The starting design is a 74-residue minibinder of two helices joined by a loop, set against a largely helical surface of its target, a DNA-packaging protein.

Target sequence: MLYTSKAVGEWLGITDRQVRNLRDQGVLSEVRPGVFDMKVCVRQYLNFKTGNKDDQARLVAARAEREETRGKIEKMRMEEAQGDLHRTEDVERALKTIFANFKNRLETIPTKYANTMAQLTDPAEAHDILQKAVQEALVELSDPEIALAAPAGEEPEDEQEE

Starting design: GDLELARKAIKKIMDSFYEFIEVFDEITEASLELVKSGNITDKEIDKILDKFYEAYEENEKKNQQILKDYYEAQ

Predicted complex (target, then binder):
Amino acid sequence: MLYTSKAVGEWLGITDRQVRNLRDQGVLSEVRPGVFDMKVCVRQYLNFKTGNKDDQARLVAARAEREETRGKIEKMRMEEAQGDLHRTEDVERALKTIFANFKNRLETIPTKYANTMAQLTDPAEAHDILQKAVQEALVELSDPEIALAAPAGEEPEDEQEE
Amino acid sequence: GDLELARKAIKKIMDSFYEFIEVFDEITEASLELVKSGNITDKEIDKILDKFYEAYEENEKKNQQILKDYYEAQ
């Protein structure tokens, strides 16, 4: 788990120089000179790339979804009290499924809407369509129970059977 | 004319979302590496979820600026 600035850079998709610059700015922390903990650096870089946010009001809906997700995770943690290693594997599987589904949804947006975008003459409508597509994907990202209940990344699309 | 400006703004919005997809891909890959380490806490999960939403909000600010520039150019 301990790496050089070059290895961290290769993992993060930035140059070795950029890693050292972020260290000097206080964004990335060293364990000791020239040595980085990859888990810590990934977390620090994520925080840096998404910026400092003061838009707490814009996160109200996201906070509600986050609290529901957190409650589900707490339930899983209570179940793990009897087998800690199994809990970690279950959380890993759920998160892998959620992220894979999210990535797949995002990657289909250009193709799904290409003809629509080519015909539009209103930039506000173009934004609205793409924003709604991303918002739908974000809702799924905040609901790990759906991923845990749908093996092999399968997602339920119909909520009513009758 | 006005159609040319609209098409240019639409292209900027599409390009903004392509860049946003790349940022999300970076966050996703970084998050998967944290999960694979087997040492992720509830607090770290919360931070990951917040990072996705924060990136979404930053992209929305960019898109709103593109739309504002379009309306001012008309």

Helix 1 of the binder runs from the target's loop at L120 to D122, past P110, to F99 and L95. Helix 2 returns alongside it, meeting the target's L138, Q135, Q131 and H127. All structures and effects described here come from computational prediction, and none has been confirmed by experiment.

The first round makes two mutations, T28S+L49F. The binder's T28, in helix 1, rests on the target's F99, and its L49, in helix 2, on the target's T69. Adding the pair is predicted to make binding tighter. S28 stays against F99, while F49 now meets the target's L141, and the binder's F17 picks up the target's L106, I109 and P110. The larger ring at position 49 may reach hydrophobic surface that leucine misses, but neither mutation can be credited alone. Both are carried forward.

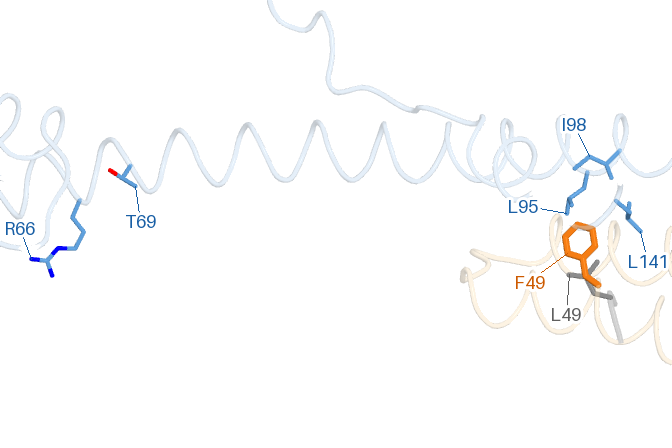
L49F beside the target's T69, L95, I98 and L141, with the old side chain in gray, the new one in orange and target residues in blue. Throughout, dashed lines are the polar contacts of just the one model drawn; the text follows the consensus of the predictions, so the two can differ.

Round 2 tests D42P near the start of helix 2, where the aspartate forms a salt bridge with the target's R87 in the best design so far. The mutation leaves predicted affinity about as it is. Proline gives up the bridge and lies against the target's E74. The first turn of a helix often accommodates proline, which may explain the tolerance. D42 is retained.

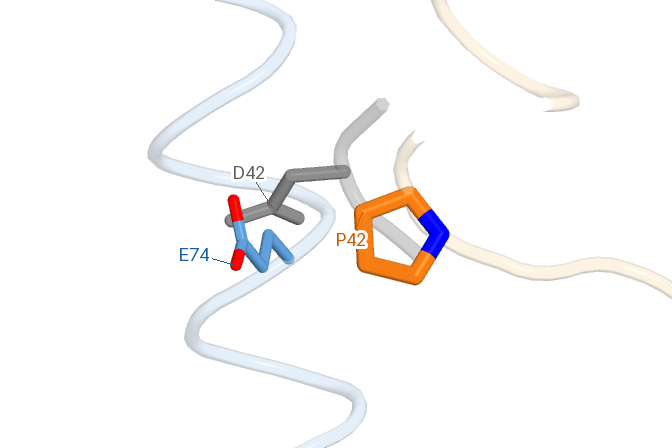
D42P with the target's E74, the old binder laid onto the new pose.

Round 3 combines I10L+Y53F. The binder's I10 nestles against the target's L120 to P123 and A126, while its Y53 touches the target's L138 and hydrogen bonds to S142. In this variant, the modelled association is weaker than in the best design so far. L10 holds only L120 and P123, and the binder's nearby L3 and A6 lose contacts. F53 keeps L138 but has no hydroxyl to offer S142. Either loss could be responsible, and the pair is dropped.

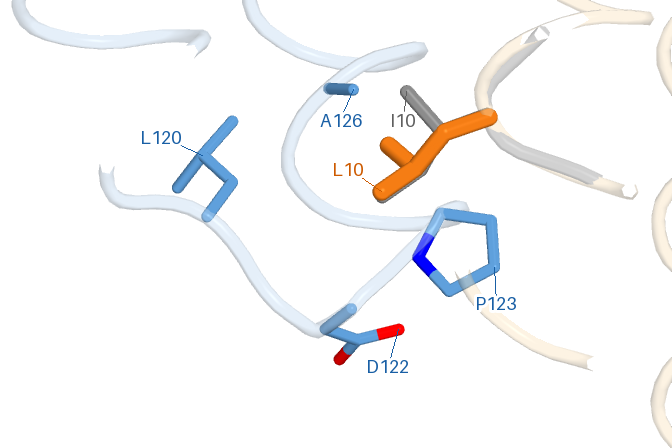
I10L against the target's L120, D122, P123 and A126.

Round 4 introduces F17Y in helix 1, where the phenylalanine lies among the target's L106, I109, P110, L130 and V134. The prediction is that F17Y likely leaves complex formation unaffected. Tyrosine keeps L130 and V134 but exchanges the others for the target's H127 and Q131, hydrogen bonding to the backbone of Q131. The polar gain may simply offset the lost packing, and the mutation is not kept.

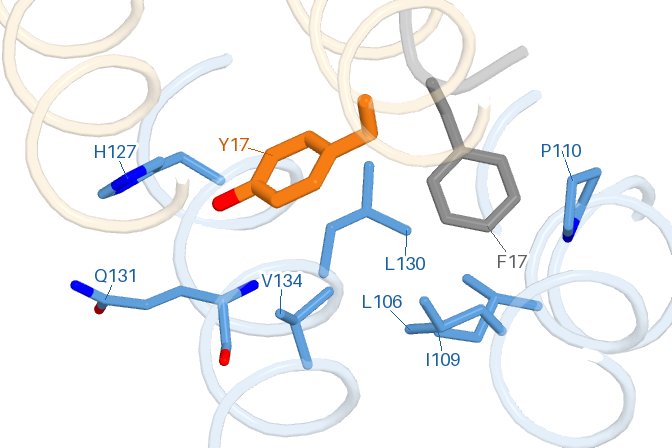
F17Y among the target's L106, I109, P110, H127, L130, Q131 and V134.

In round 5, S28G removes the small binder side chain that touches the target's F99. Once it is introduced, the design is expected to bind neither more tightly nor more weakly. Glycine only grazes F99, which suggests that the serine's contact contributes little. S28 stays.

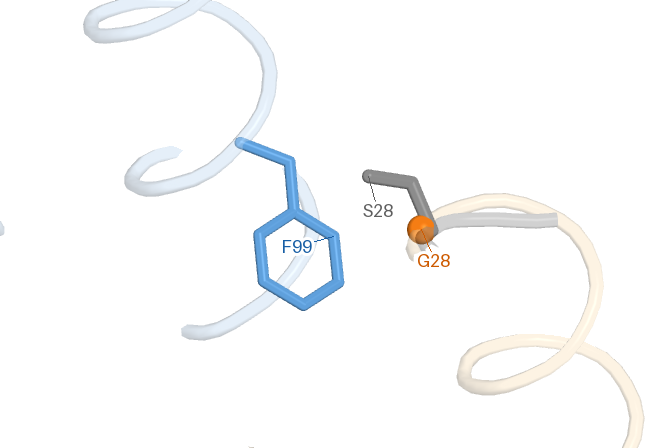
S28G next to the target's F99.

Round 6 pairs I10V+L67H. The binder's I10 fits against the target's loop and the adjoining P123 and A126, and its L67, in helix 2, covers the target's P123, A124 and H127. Adding these mutations should, by the prediction, make binding far weaker. Valine retains L120, P123 and A126 but no longer reaches T121 or D122. Histidine keeps the leucine's partners and adds a hydrogen bond to H127. Looser packing at the loop, the cost of burying a polar ring, or both could explain the large decline. Neither mutation is carried forward.

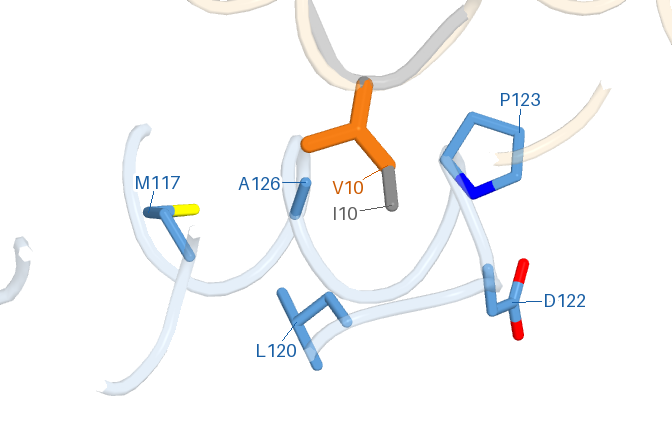
I10V with the target's M117, L120, D122, P123 and A126.

Round 7 places N39K in the binder's connecting loop, where the asparagine has no persistent contact with the target. Computed affinity remains essentially as it was. Lysine finds no lasting partner either, so the added charge probably faces solvent. N39 is kept.

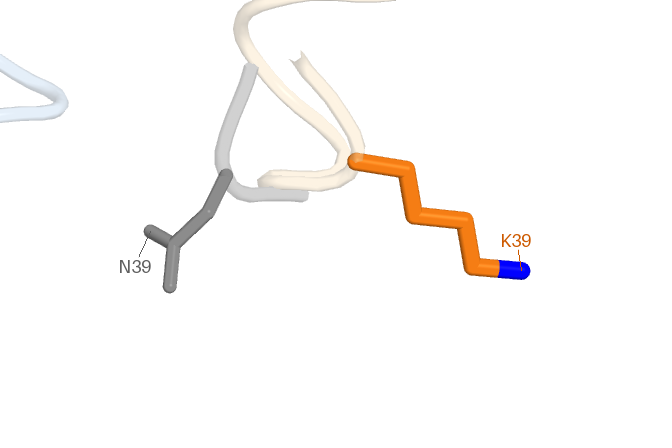
N39K, with no target residue near enough to be drawn.

Round 8 makes L3M at the beginning of helix 1, where leucine leans on the target's T121. In the L3M variant, the predicted interaction is about as strong as in the best design so far. Methionine touches the same threonine, and one flexible nonpolar side chain seems to serve as well as the other. The design keeps L3.

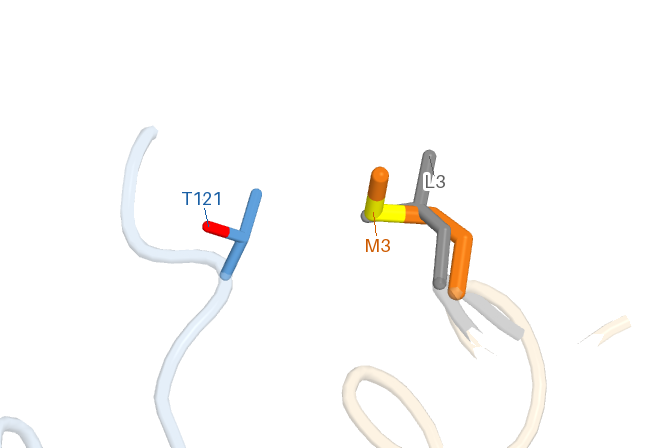
L3M beside the target's T121.

Round 9 turns to Y18H, at a binder tyrosine that lies on the target's P110. As modelled, Y18H likely has no effect on complex formation. Histidine also lies on P110, suggesting that a smaller ring is enough to cover the proline. Y18 remains.

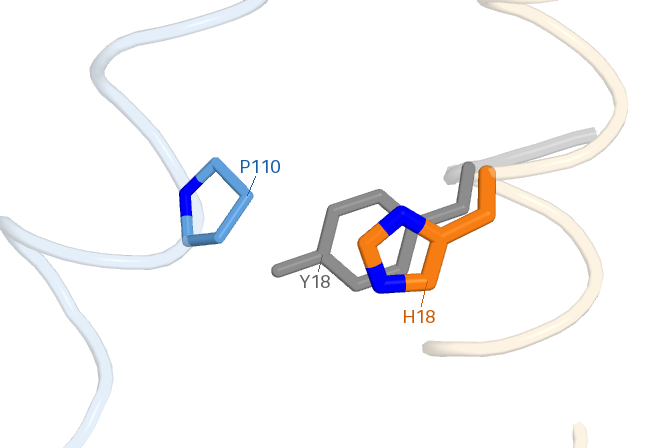
Y18H against the target's P110.

Round 10 takes I10L by itself, replacing the binder isoleucine that spans the target's L120 to P123 and A126. Once I10L is introduced, the design becomes a weaker binder in the prediction. Leucine touches only T121 and P123. Since the two side chains are isomers, shape is the likely cause: branching next to the backbone appears to suit this surface better than branching one carbon farther out. I10L could therefore account for the decline in round 3, although the effect of Y53F alone is unknown. I10 is retained.

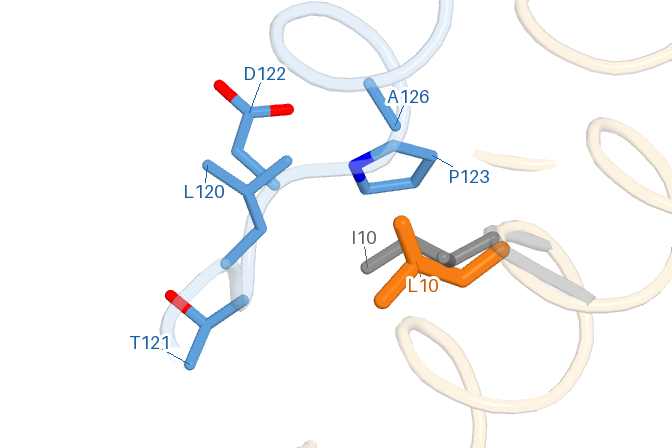
I10L with the target's L120, T121, D122, P123 and A126.

In round 11, F49Y adds a hydroxyl to the binder ring that contacts the target's L141. Adding it is expected to make binding no different. Tyrosine loses L141 and only brushes the target's I98, so the contacts do not explain why nothing is forfeited. F49 stays.

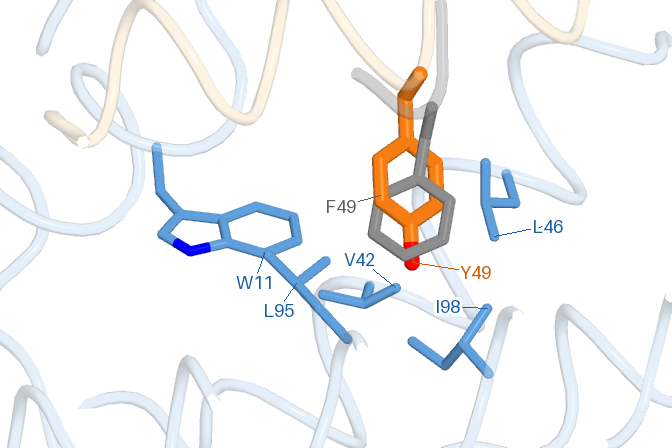
F49Y amid the target's W11, V42, L46, L95 and I98.

Round 12 tests F17L, at the binder phenylalanine surrounded by the target's L106, I109, P110, L130 and V134. The mutation improves predicted affinity for the target. Leucine keeps I109, P110 and L130, and the binder's F24 gains the target's L106. A smaller aliphatic side chain may let helix 1 settle more comfortably than either phenylalanine or tyrosine allows, even though it touches less of the target. F17L joins the best design so far.

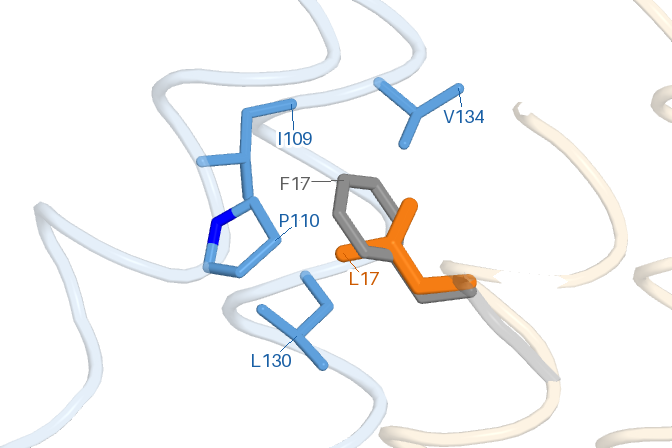
F17L among the target's I109, P110, L130 and V134.

Round 13 brings D46W to helix 2, where the aspartate lies against the target's R70 and forms a salt bridge with it. In the D46W variant, computed binding is about as strong as in the best design so far. The bridge disappears and tryptophan finds no stable contact in its place. This ion pair probably adds little, as is common where water competes for the charges. D46 is kept.

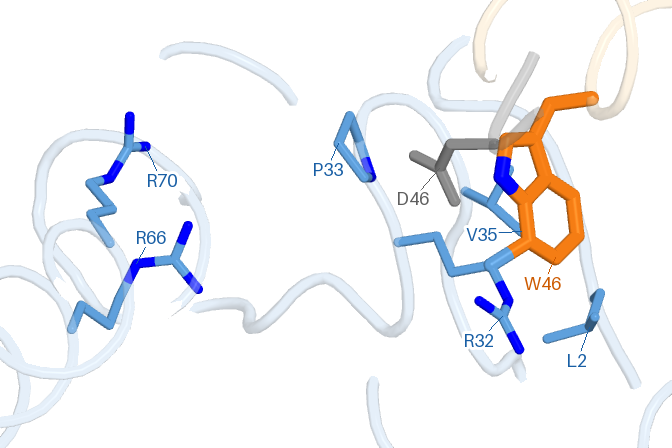
D46W near the target's R32, P33, R66 and R70.

Round 14 makes F24T in helix 1, where the ring touches the target's F99, F102, K103 and L106. According to the prediction, F24T likely favors complex formation. Threonine retains F102 and L106. On helix 2, the binder's F52 gains the target's F102, and its Y53 gains a hydrogen bond to the backbone of the target's L138. Removing a bulky ring may relieve crowding and allow the other helix a closer fit. F24T is carried forward.

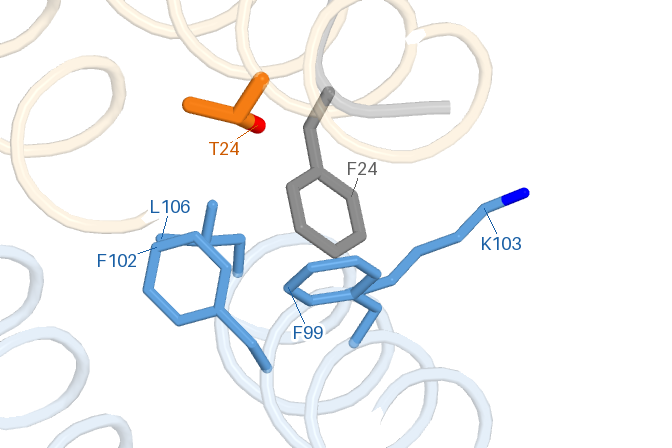
F24T facing the target's F99, F102, K103 and L106.

Round 15 changes the adjacent binder residue with D25T, replacing an aspartate that forms a salt bridge with the target's K103. Once D25T is introduced, the design is predicted to be neither a tighter nor a weaker binder. Threonine scarcely reaches K103, while a bridge appears between the binder's E57 and the target's R63. Either the original pair matters little or the new one compensates. D25 remains.

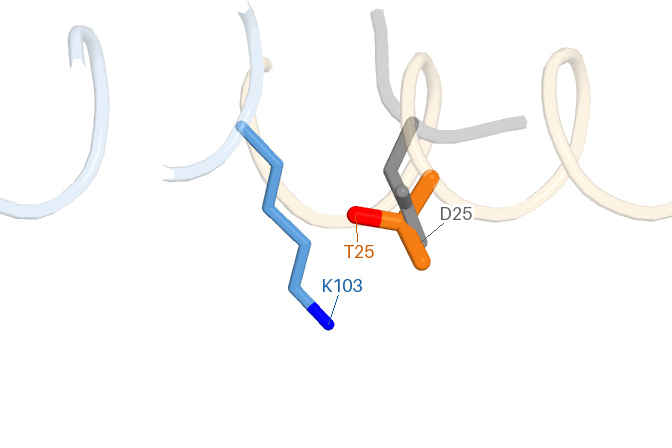
D25T beside the target's K103.

Round 16 combines I40L+I48V. The binder's I40, in the loop, makes glancing contact with the target's R87 and V91, and its I48, in helix 2, rests on the target's F99. Adding both should make no real difference to modelled binding. L40 has no consistent partner and V48 only skims F99, which suggests that these contacts are peripheral. The pair is set aside.

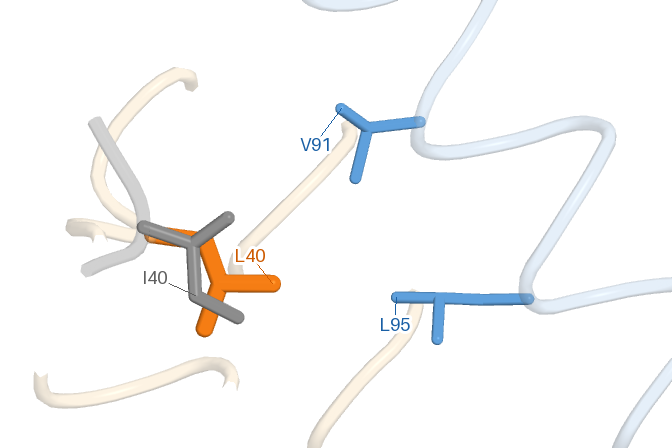
I40L near the target's V91 and L95.

Round 17 tests R7K+Y56D. The binder's R7 hydrogen bonds to the backbone of the target's M117, A118 and L120. Its Y56 lies along the target's Q131, V134, Q135 and L138, hydrogen bonding to both glutamines. Together the mutations leave predicted affinity much as it is. Lysine still bonds to the backbone of A118 and L120, and aspartate keeps the Q135 bond and the L138 contact, although the binder's E60 loses its bond to Q131. The surviving interactions may be sufficient, but the separate effects are unknown. Neither mutation is kept.

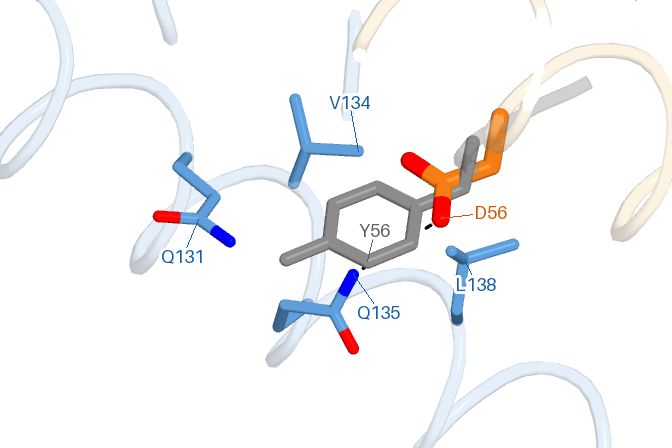
Y56D along the target's Q131, V134, Q135 and L138.

The highest-ranked variant of the series is that of round 14, which carries F17L+F24T+T28S+L49F. It is predicted to bind far better than the starting design, and its interface is modelled with confidence.

Final design: GDLELARKAIKKIMDSLYEFIEVTDEISEASLELVKSGNITDKEIDKIFDKFYEAYEENEKKNQQILKDYYEAQ

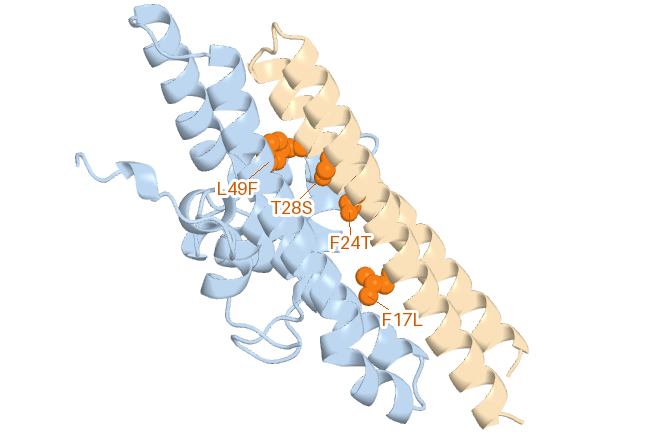
The whole final complex, with the target in pale blue, the binder in pale orange and side chains that differ from the start as orange spheres.

For this target, the predictions favor a hydrophobic face with carefully sized side chains. Binder position 10 is the most sensitive to shape among those tested, preferring isoleucine against the target's L120 to P123 and A126. Farther along helix 1, smaller residues are favored over phenylalanine: leucine at position 17 against the target's I109, P110 and L130, and threonine at position 24 against the target's F102 and L106. A small residue at position 28 is favored in combination with an aromatic one at position 49, where phenylalanine in the final model meets the target's L95, I98 and L141.

The polar contacts appear more forgiving. The salt bridges of the binder's D25, D42 and D46 can each be given up without a clear predicted cost, and positions 7 and 56 accept other hydrogen-bonding side chains. Binder positions 3, 18, 39, 40 and 48 also tolerate the substitutions tried. The predictions argue against leucine at position 10, against aromatic bulk at positions 17 and 24, and most strongly against shortening position 10 to valine while placing histidine at position 67, the two of which flank the target's P123.